# Designing a minibinder for a Massilia pRiA4b Orf3-like protein

The target is a plasmid pRiA4b Orf3-like domain-containing protein from Massilia, possibly a single domain of it.

Target sequence: MSGIFTMVIECVGGRHFKEPYQFVLDVPVESTLGDLASYILGMLDFEDDDHLDEFYLANGTHGKKTWFTPDGEWDEDDAHVTDIRLSKIFPLPKHKKLYYFYDFGASWCFQITKQGRQTAALAANRYPCIVSETGAKPKEFGDNEDWD

Starting binder: RTLEERLKTIKDYYKSDSEYYDEQLERLEKSSSDEFSKEQYDLLKTQKKRMKKKYKKRIKKLKEEIKSQ

In silico complex, binder last:
């Protein structure tokens, strides 16, 4: 039986960050961090332009970062992180939150939390699916001209 | 998009991001006389080192993929 996590994704920083933006997705628990990155970028309509990204754990947006490892050690390079499944990550260590950082120039930062308990997938639904969206989507390059 | 085009794109990003970080570090260095500015400088310098490491790794991986195609 396939399980579902409800993920709350909030934009919390970036060079062009102006105001809070949050969306909630229901995603399969078997999704990888790579899948989750794709879901986030797809929701935001950000260009697939080969920008670097990373996932990390921290106590808050400006907290000390730690990175994942497959064997319980954090890998600063995160070379294999995109294959780690959400079911292997949650629940997070105490006081830690998950962050997705996209584009070292634009510095987009998203805080990710799991809401509630795992639920059963509904046969009529396609996953991932949008549960809610709050605020205005950020513009990847700000108000258009000074990024390049 | 070919692997060669992707490699060029990543190298261009590496160059532009490196220049941006260097500009911000220079600005902080010129204004850094207090502990807050020094802390911001050190944090940005650490982030730059991580960014460069990730770019070098990504570039190396793409070069290996091109060689093996």
């Amino acid at each position: 039986m396939s399980g579902i996590f409800t993920m709350v994704i909030e934009c919390v920083g970036g060079r062009h960050f102006k105001e809070p933006y949050q969306f909630v997705l229901d995603v399969p628990v078997e999704s990888t961090l790579g899948d989750l990155a794709s879901y986030i970028l797809g929701m935001l309509d950000f260009e697939d332009d080969d920008h670097l990204d990373e996932f990390y754990l921290a106590n808050g947006t400006h907290g000390k970062k730690t990175w994942f490892t497959p064997d319980g050690e954090w890998d600063e390079d995160d070379a294999h992180v995109t294959d780690i499944r959400l079911s292997k990550i949650f629940p997070l260590p105490k006081h830690k939150k998950l962050y997705y950082f996209y584009d070292f120039g634009a510095s987009w930062c998203f805080q990710i939390t799991k809401q509630g308990r795992q639920t059963a997938a509904l046969a009529a639904n396609r996953y991932p699916c949008i549960v809610s969206e709050t605020g205005a989507k950020p513009k990847e390059f700000g108000d258009n001209e000074d990024w390049d | 998009r070919t692997l060669e085009e992707r490699l060029k794109t990543i190298k261009d990003y590496y160059k532009s991001d490196s220049e941006y970080y260097d500009e911000q570090l220079e600005r902080l260095e010129k204004s850094s006389s207090d502990e807050f500015s020094k802390e911001q400088y050190d944090l940005l310098k650490t982030q730059k080192k991580r960014m460069k490491k990730k770019y070098k790794k990504r570039i190396k991986k793409l070069k290996e993929e091109i060689k093996s195609q």

Binding has not been measured; every structure and outcome here comes from a prediction model.

## 1. Binder position 13

With Y to R at position 13, the binder is predicted to hold the target more firmly. In the first helix, tyrosine lies against target D49 and H51 and hydrogen bonds to the D49 backbone. Arginine keeps these contacts, reaches the D50 backbone and adds a salt bridge to D49, while binder R1 switches from D50 to D49. A positive charge probably suits this acidic loop. The candidate becomes the template, the design that further swaps build on.

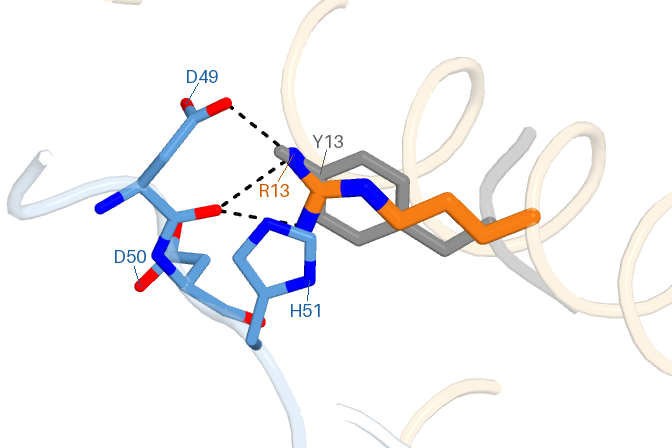
Y to R at position 13 beside target D49, D50 and H51, with the old side chain gray, the new one orange and target residues blue. The close-ups each come from a single predicted structure, whose polar contacts are dashed; some don't hold up in repeat predictions, and the text doesn't count them.

## 2. Binder positions 13, 51 and 58

Combining R to A at position 13, M to V at position 51 and R to G at position 58 strongly disfavors predicted binding. The model cannot place this binder reliably. All three side chains shrink, plausibly weakening the hold on the target's acidic loop, F104 and L52 at once. The template stays.

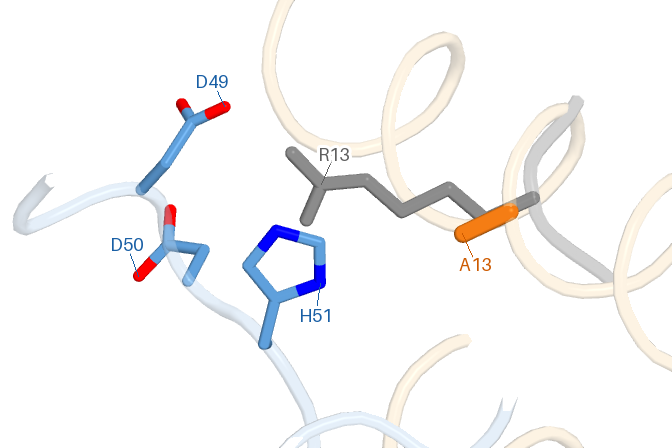
R to A at position 13, laid onto the template's pose, with target D49, D50 and H51.

## 3. Binder positions 10 and 50

Once I to V at position 10 and R to A at position 50 are in the sequence, affinity is expected to be lower. Binder I10 only grazes target D50, and valine loses that touch. In the second helix, R50 pairs with target E54 and rests on W67, whereas alanine merely brushes K65 and F104. Emptying this site is the likelier cause, though neither swap is tested alone. The template is kept.

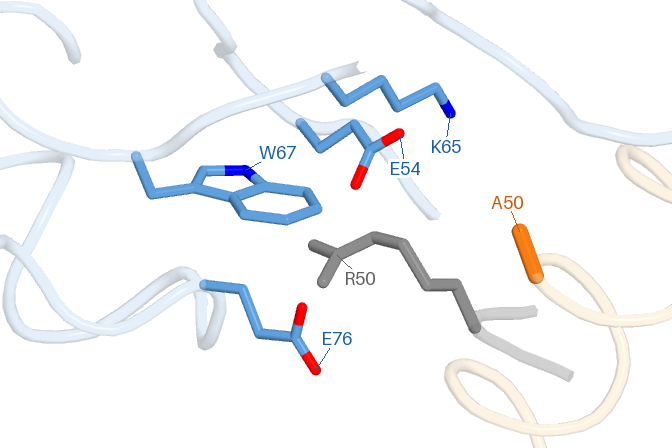
R to A at position 50 with target E54, K65, W67 and E76.

## 4. Binder position 35

The swap is E to P at position 35, and the predicted verdict is neutral. Neither residue makes lasting contact with the target. Proline often disrupts helices, but may be tolerated this early in the second one. The swap is not carried forward.

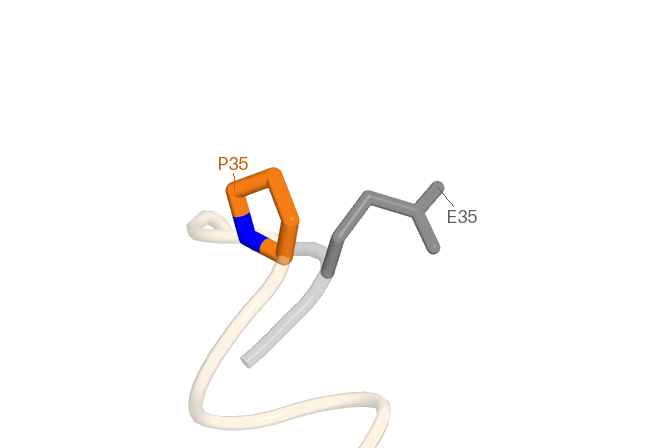
E to P at position 35, with no target residue near enough to draw.

## 5. Binder positions 6, 17 and 58

Together, R to I at position 6, D to G at position 17 and R to K at position 58 are predicted to be very unfavorable for binding. The binder docks differently. Isoleucine drops the salt bridge to target D50, and lysine leaves target L52 to pair with D50 instead. Glycine removes a negative charge near target D103, but also loses a hydrogen bond to the G105 backbone and may loosen the helix. The template stands.

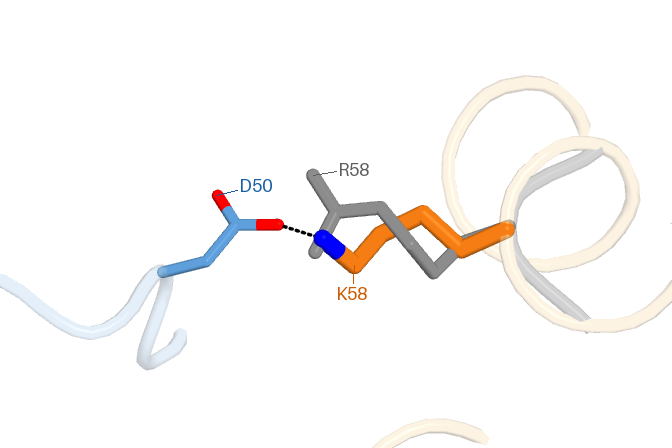
R to K at position 58 with target D50, the old binder laid onto the new pose.

## 6. Binder positions 13, 21 and 53

Against the template, R to Y at position 13, Y to M at position 21 and K to R at position 53 leave predicted binding about the same. Tyrosine stays against the acidic loop without the bridge to target D49. Methionine still touches target F104 but loses the hydrogen bond to its backbone. R53 newly pairs with target D71 and leans on W74, which may offset those losses. The swaps are set aside.

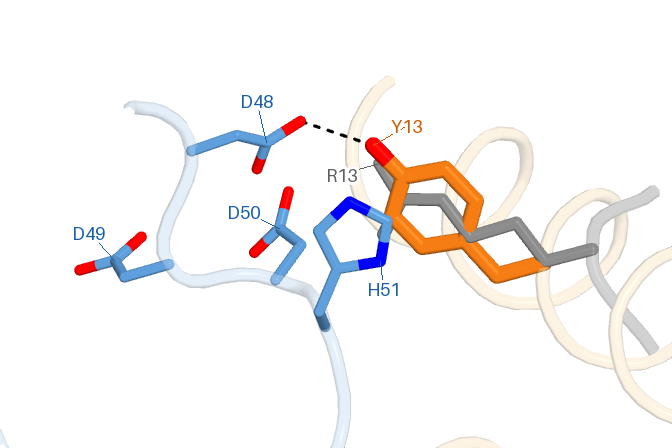
R to Y at position 13 with target D48, D49, D50 and H51.

## 7. Binder positions 21, 43 and 55

With Y to W at position 21, L to F at position 43 and Y to F at position 55, the modelled binder holds the target far less firmly. Tryptophan keeps the contacts with target F104 and adds F101, F43 meets target K65, and F55 remains on target L52. Binder R13 lies less closely against target D49, but the contacts do not explain so large a drop. The template is unchanged.

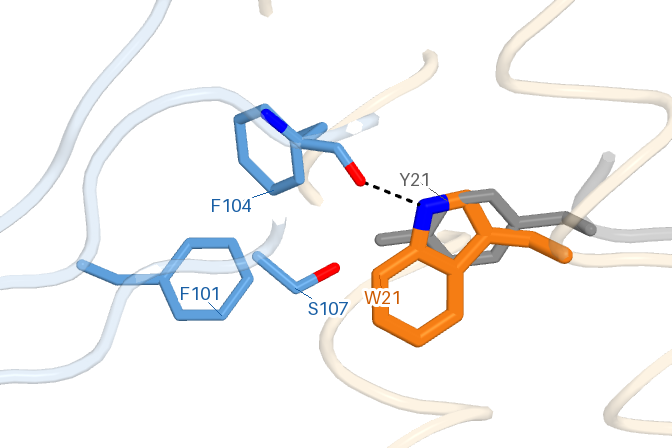
Y to W at position 21 with target F101, F104 and S107.

## 8. Binder positions 43, 46 and 54

Making L to E at position 43, T to I at position 46 and K to M at position 54 favors predicted binding. Where leucine only skims target H62, glutamate hydrogen bonds to it and to the G63 backbone. Isoleucine adds a light touch on target W67. Methionine gives up lysine's salt bridge to target D78 but stays on F104, whose ring may prefer a nonpolar neighbor. The credit cannot be divided, and all three swaps enter the template.

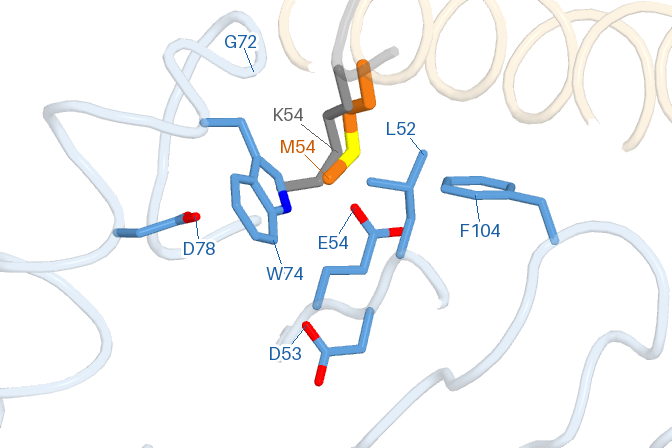
K to M at position 54 among target residues including L52, E54, D78 and F104.

## 9. Binder positions 13, 54 and 58

Once R to D at position 13, M to F at position 54 and R to F at position 58 are in place, expected affinity is much lower. No dependable docking emerges. Aspartate would face target D49 and D50 with a like charge, and the rigid rings may fit poorly where flexible chains meet target F104 and L52. The template stays.

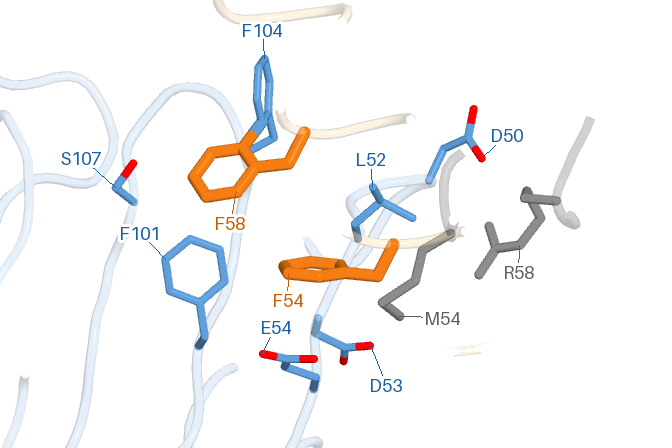
M to F at position 54 and R to F at position 58, with target residues including D50, L52 and F104.

## 10. Binder positions 13 and 43

This candidate carries R to K at position 13 and E to H at position 43. The predicted verdict is a large loss, and the binder's placement is uncertain. Lysine keeps the charge but lacks arginine's broad hydrogen-bonding group, and histidine may not reproduce glutamate's bonds to target H62 and G63. Either could be responsible, and neither is kept.

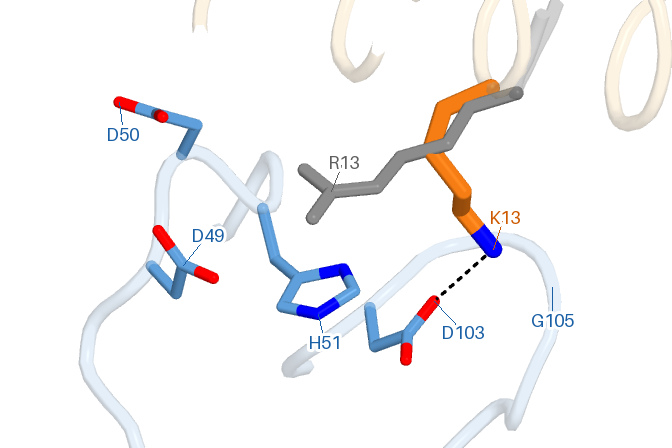
R to K at position 13 with target D49, D50, H51, D103 and G105.

## 11. Binder positions 1, 13 and 51

The set of R to E at position 1, R to Q at position 13 and M to Q at position 51 is computed to be highly unfavorable for binding. The model finds no trustworthy arrangement. Both arginines that pair with target D49 are gone, one replaced by an acid, and a polar amide takes methionine's place beside target F104. Poorer charge matching is a plausible cause. The template is retained.

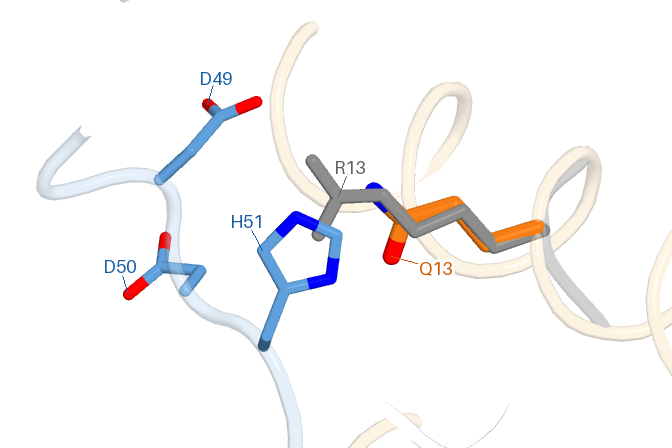
R to Q at position 13, laid onto the template's pose, with target D49, D50 and H51.

## 12. Binder position 6

Against the template, R to S at position 6 is predicted to leave binding essentially unchanged. The salt bridge to target D50 disappears and serine makes no replacement contact, so that bridge appears dispensable. The template keeps R6.

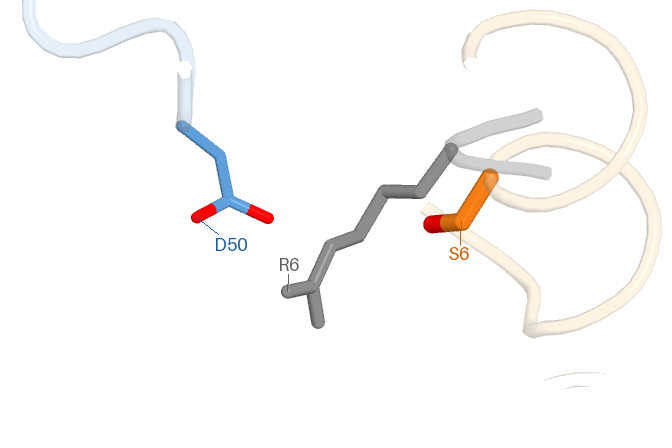
R to S at position 6 with target D50.

## 13. Binder positions 6, 50 and 61

With R to K at position 6, R to Y at position 50 and K to P at position 61, the predicted hold on the target is far weaker. Lysine does not keep the bridge to target D50, though candidate 12 suggests this costs little. Tyrosine lies against target E54 but loses the salt bridge and the W67 contact. Position 61 is off the interface before and after, yet proline could distort the second helix. The swaps are dropped.

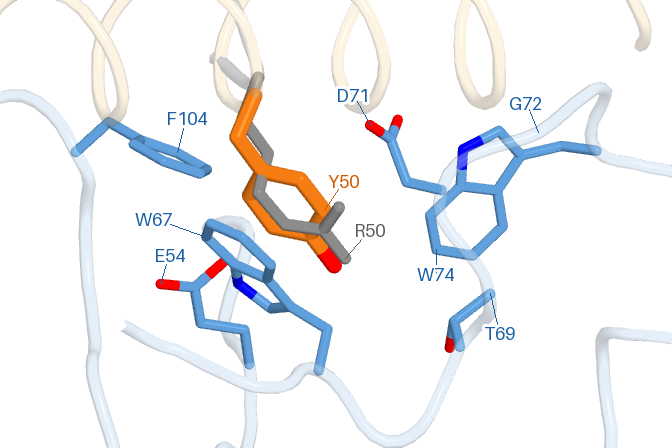
R to Y at position 50 among target residues including E54, W67, T69 and F104.

## 14. Binder positions 13 and 50

Pairing R to L at position 13 with R to A at position 50 strongly disfavors binding in the model. Leucine sits against target D50 and H51 but cannot bond to D49, while alanine loses target E54 and hardly reaches W67. The binder shifts, and its E43 lets go of target H62 and G63. Weakening an anchor on each helix probably allows the slip. The template stands.

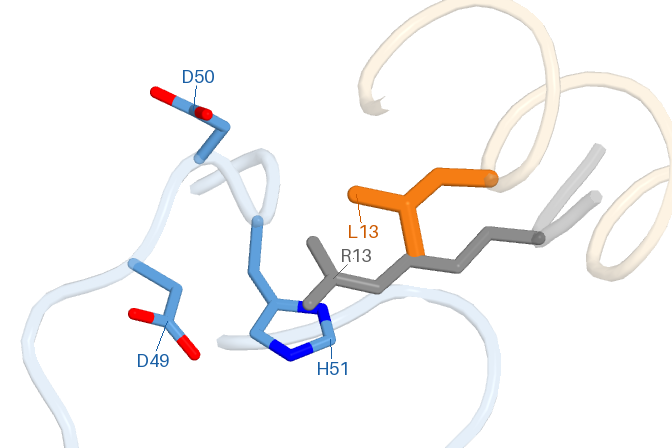
R to L at position 13 with target D49, D50 and H51.

## 15. Binder positions 6, 13 and 61

Once R to Q at position 6, R to I at position 13 and K to R at position 61 are introduced, predicted affinity is lower. Glutamine loses the bridge to target D50, and R61 only brushes target E76. Isoleucine touches target D50 and H51 but forfeits the bonds to D49, likely the main cost given the tolerance at position 6. None is carried forward.

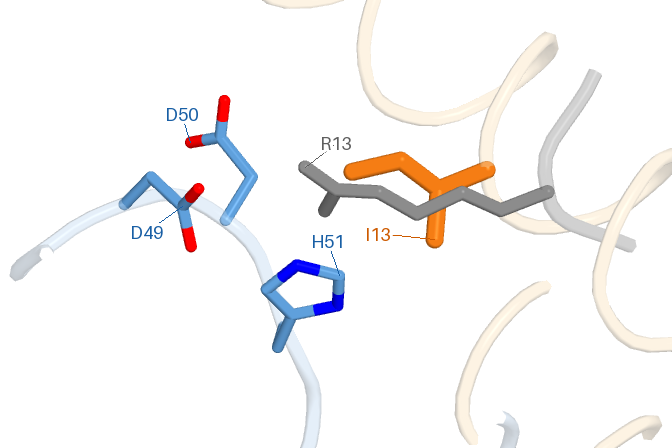
R to I at position 13 with target D49, D50 and H51.

## 16. Binder positions 1 and 57

The swaps are R to Y at position 1 and K to N at position 57, and the predicted verdict is a loss. Tyrosine abandons the bridge to target D49. Asparagine trades a faint touch on target D75 and E76 for one on W74. Elsewhere, binder Y21 and E43 lose hydrogen bonds to target F104 and H62. Removing positive charge near acidic patches may contribute. The template stays.

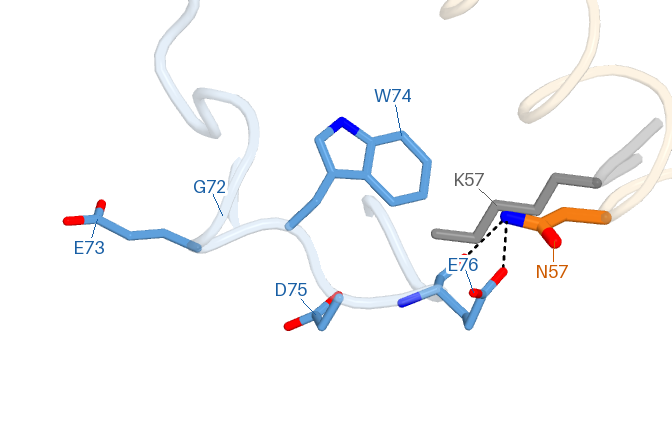
K to N at position 57 with target G72, E73, W74, D75 and E76.

## 17. Binder positions 13, 20 and 57

Taken together, R to Y at position 13, Y to E at position 20 and K to E at position 57 are predicted to be very unfavorable for binding. Tyrosine hydrogen bonds to target D49 without the charge pairing, and E20 gains a salt bridge to target R15. E57 brings an acid near target D75 and E76. The binder shifts, losing its hydrogen bonds to target F104 and H62. The added negative charge may outweigh the new bridge, and the template is kept.

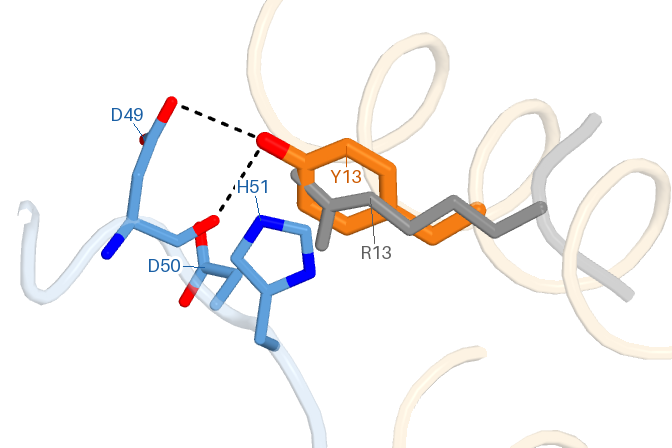
R to Y at position 13 with target D49, D50 and H51.

## 18. Binder positions 50 and 61

Against the template, R to F at position 50 and K to R at position 61 are predicted to make a better binder. Phenylalanine gives up the salt bridge to target E54 but nestles against E54, W67, T69 and F104. Binder E43 moves from target H62 and G63 to the K65 backbone, and binder Q47 engages K65 and W67. Since R61 has no stable contact, the ring's fit is the likelier source of the gain, although it is not isolated. The similar tyrosine in candidate 13 may have suffered from its hydroxyl or the accompanying proline. Both swaps enter the template.

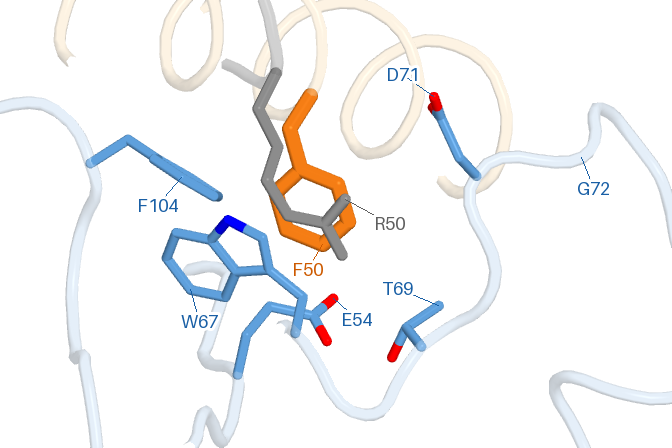
R to F at position 50 with target E54, W67, T69, D71, G72 and F104.

## The resulting design

Candidate 18 is the best overall, with a confidently modelled interface and far better predicted binding than the start. It carries the swaps from candidates 1, 8 and 18.

Final binder: RTLEERLKTIKDRYKSDSEYYDEQLERLEKSSSDEFSKEQYDELKIQKKFMKKMYKKRIKRLKEEIKSQ

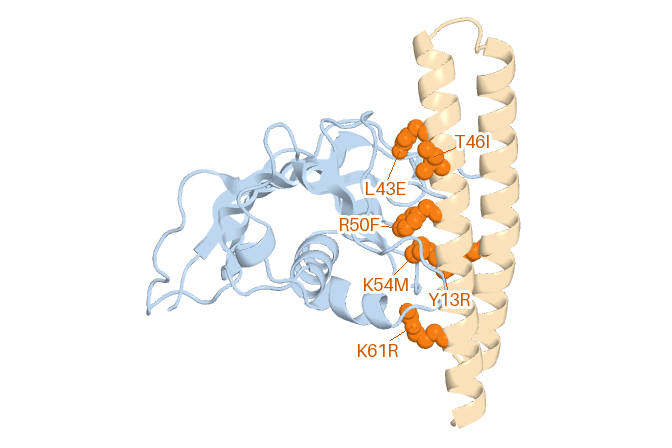
The whole final complex, with the target pale blue, the binder pale orange and side chains that differ from the start as orange spheres.

## What this target wants

The predictions favor positive charge facing the target's acidic D49 and D50 loop. Arginine at binder position 13 has the clearest support, with R1 and R58 pairing nearby, while R6 is replaceable. Binder K53 and K57 meet further acids, target D71 and D78.

Around target F104, W67 and L52, the predictions favor nonpolar and aromatic side chains: binder F50, M51, M54, Y21 and Y55. At the edge, binder E43 and Q47 supply hydrogen bonds to target K65. Most of these preferences rest on combined swaps and are less certain.

The predictions argue against replacing R13, putting acids at binder positions 1, 13 or 57, shrinking position 50 to alanine, and placing proline at position 61. Bulk alone is no reliable route either, as both candidates that add several aromatic swaps at once are predicted to bind far more weakly.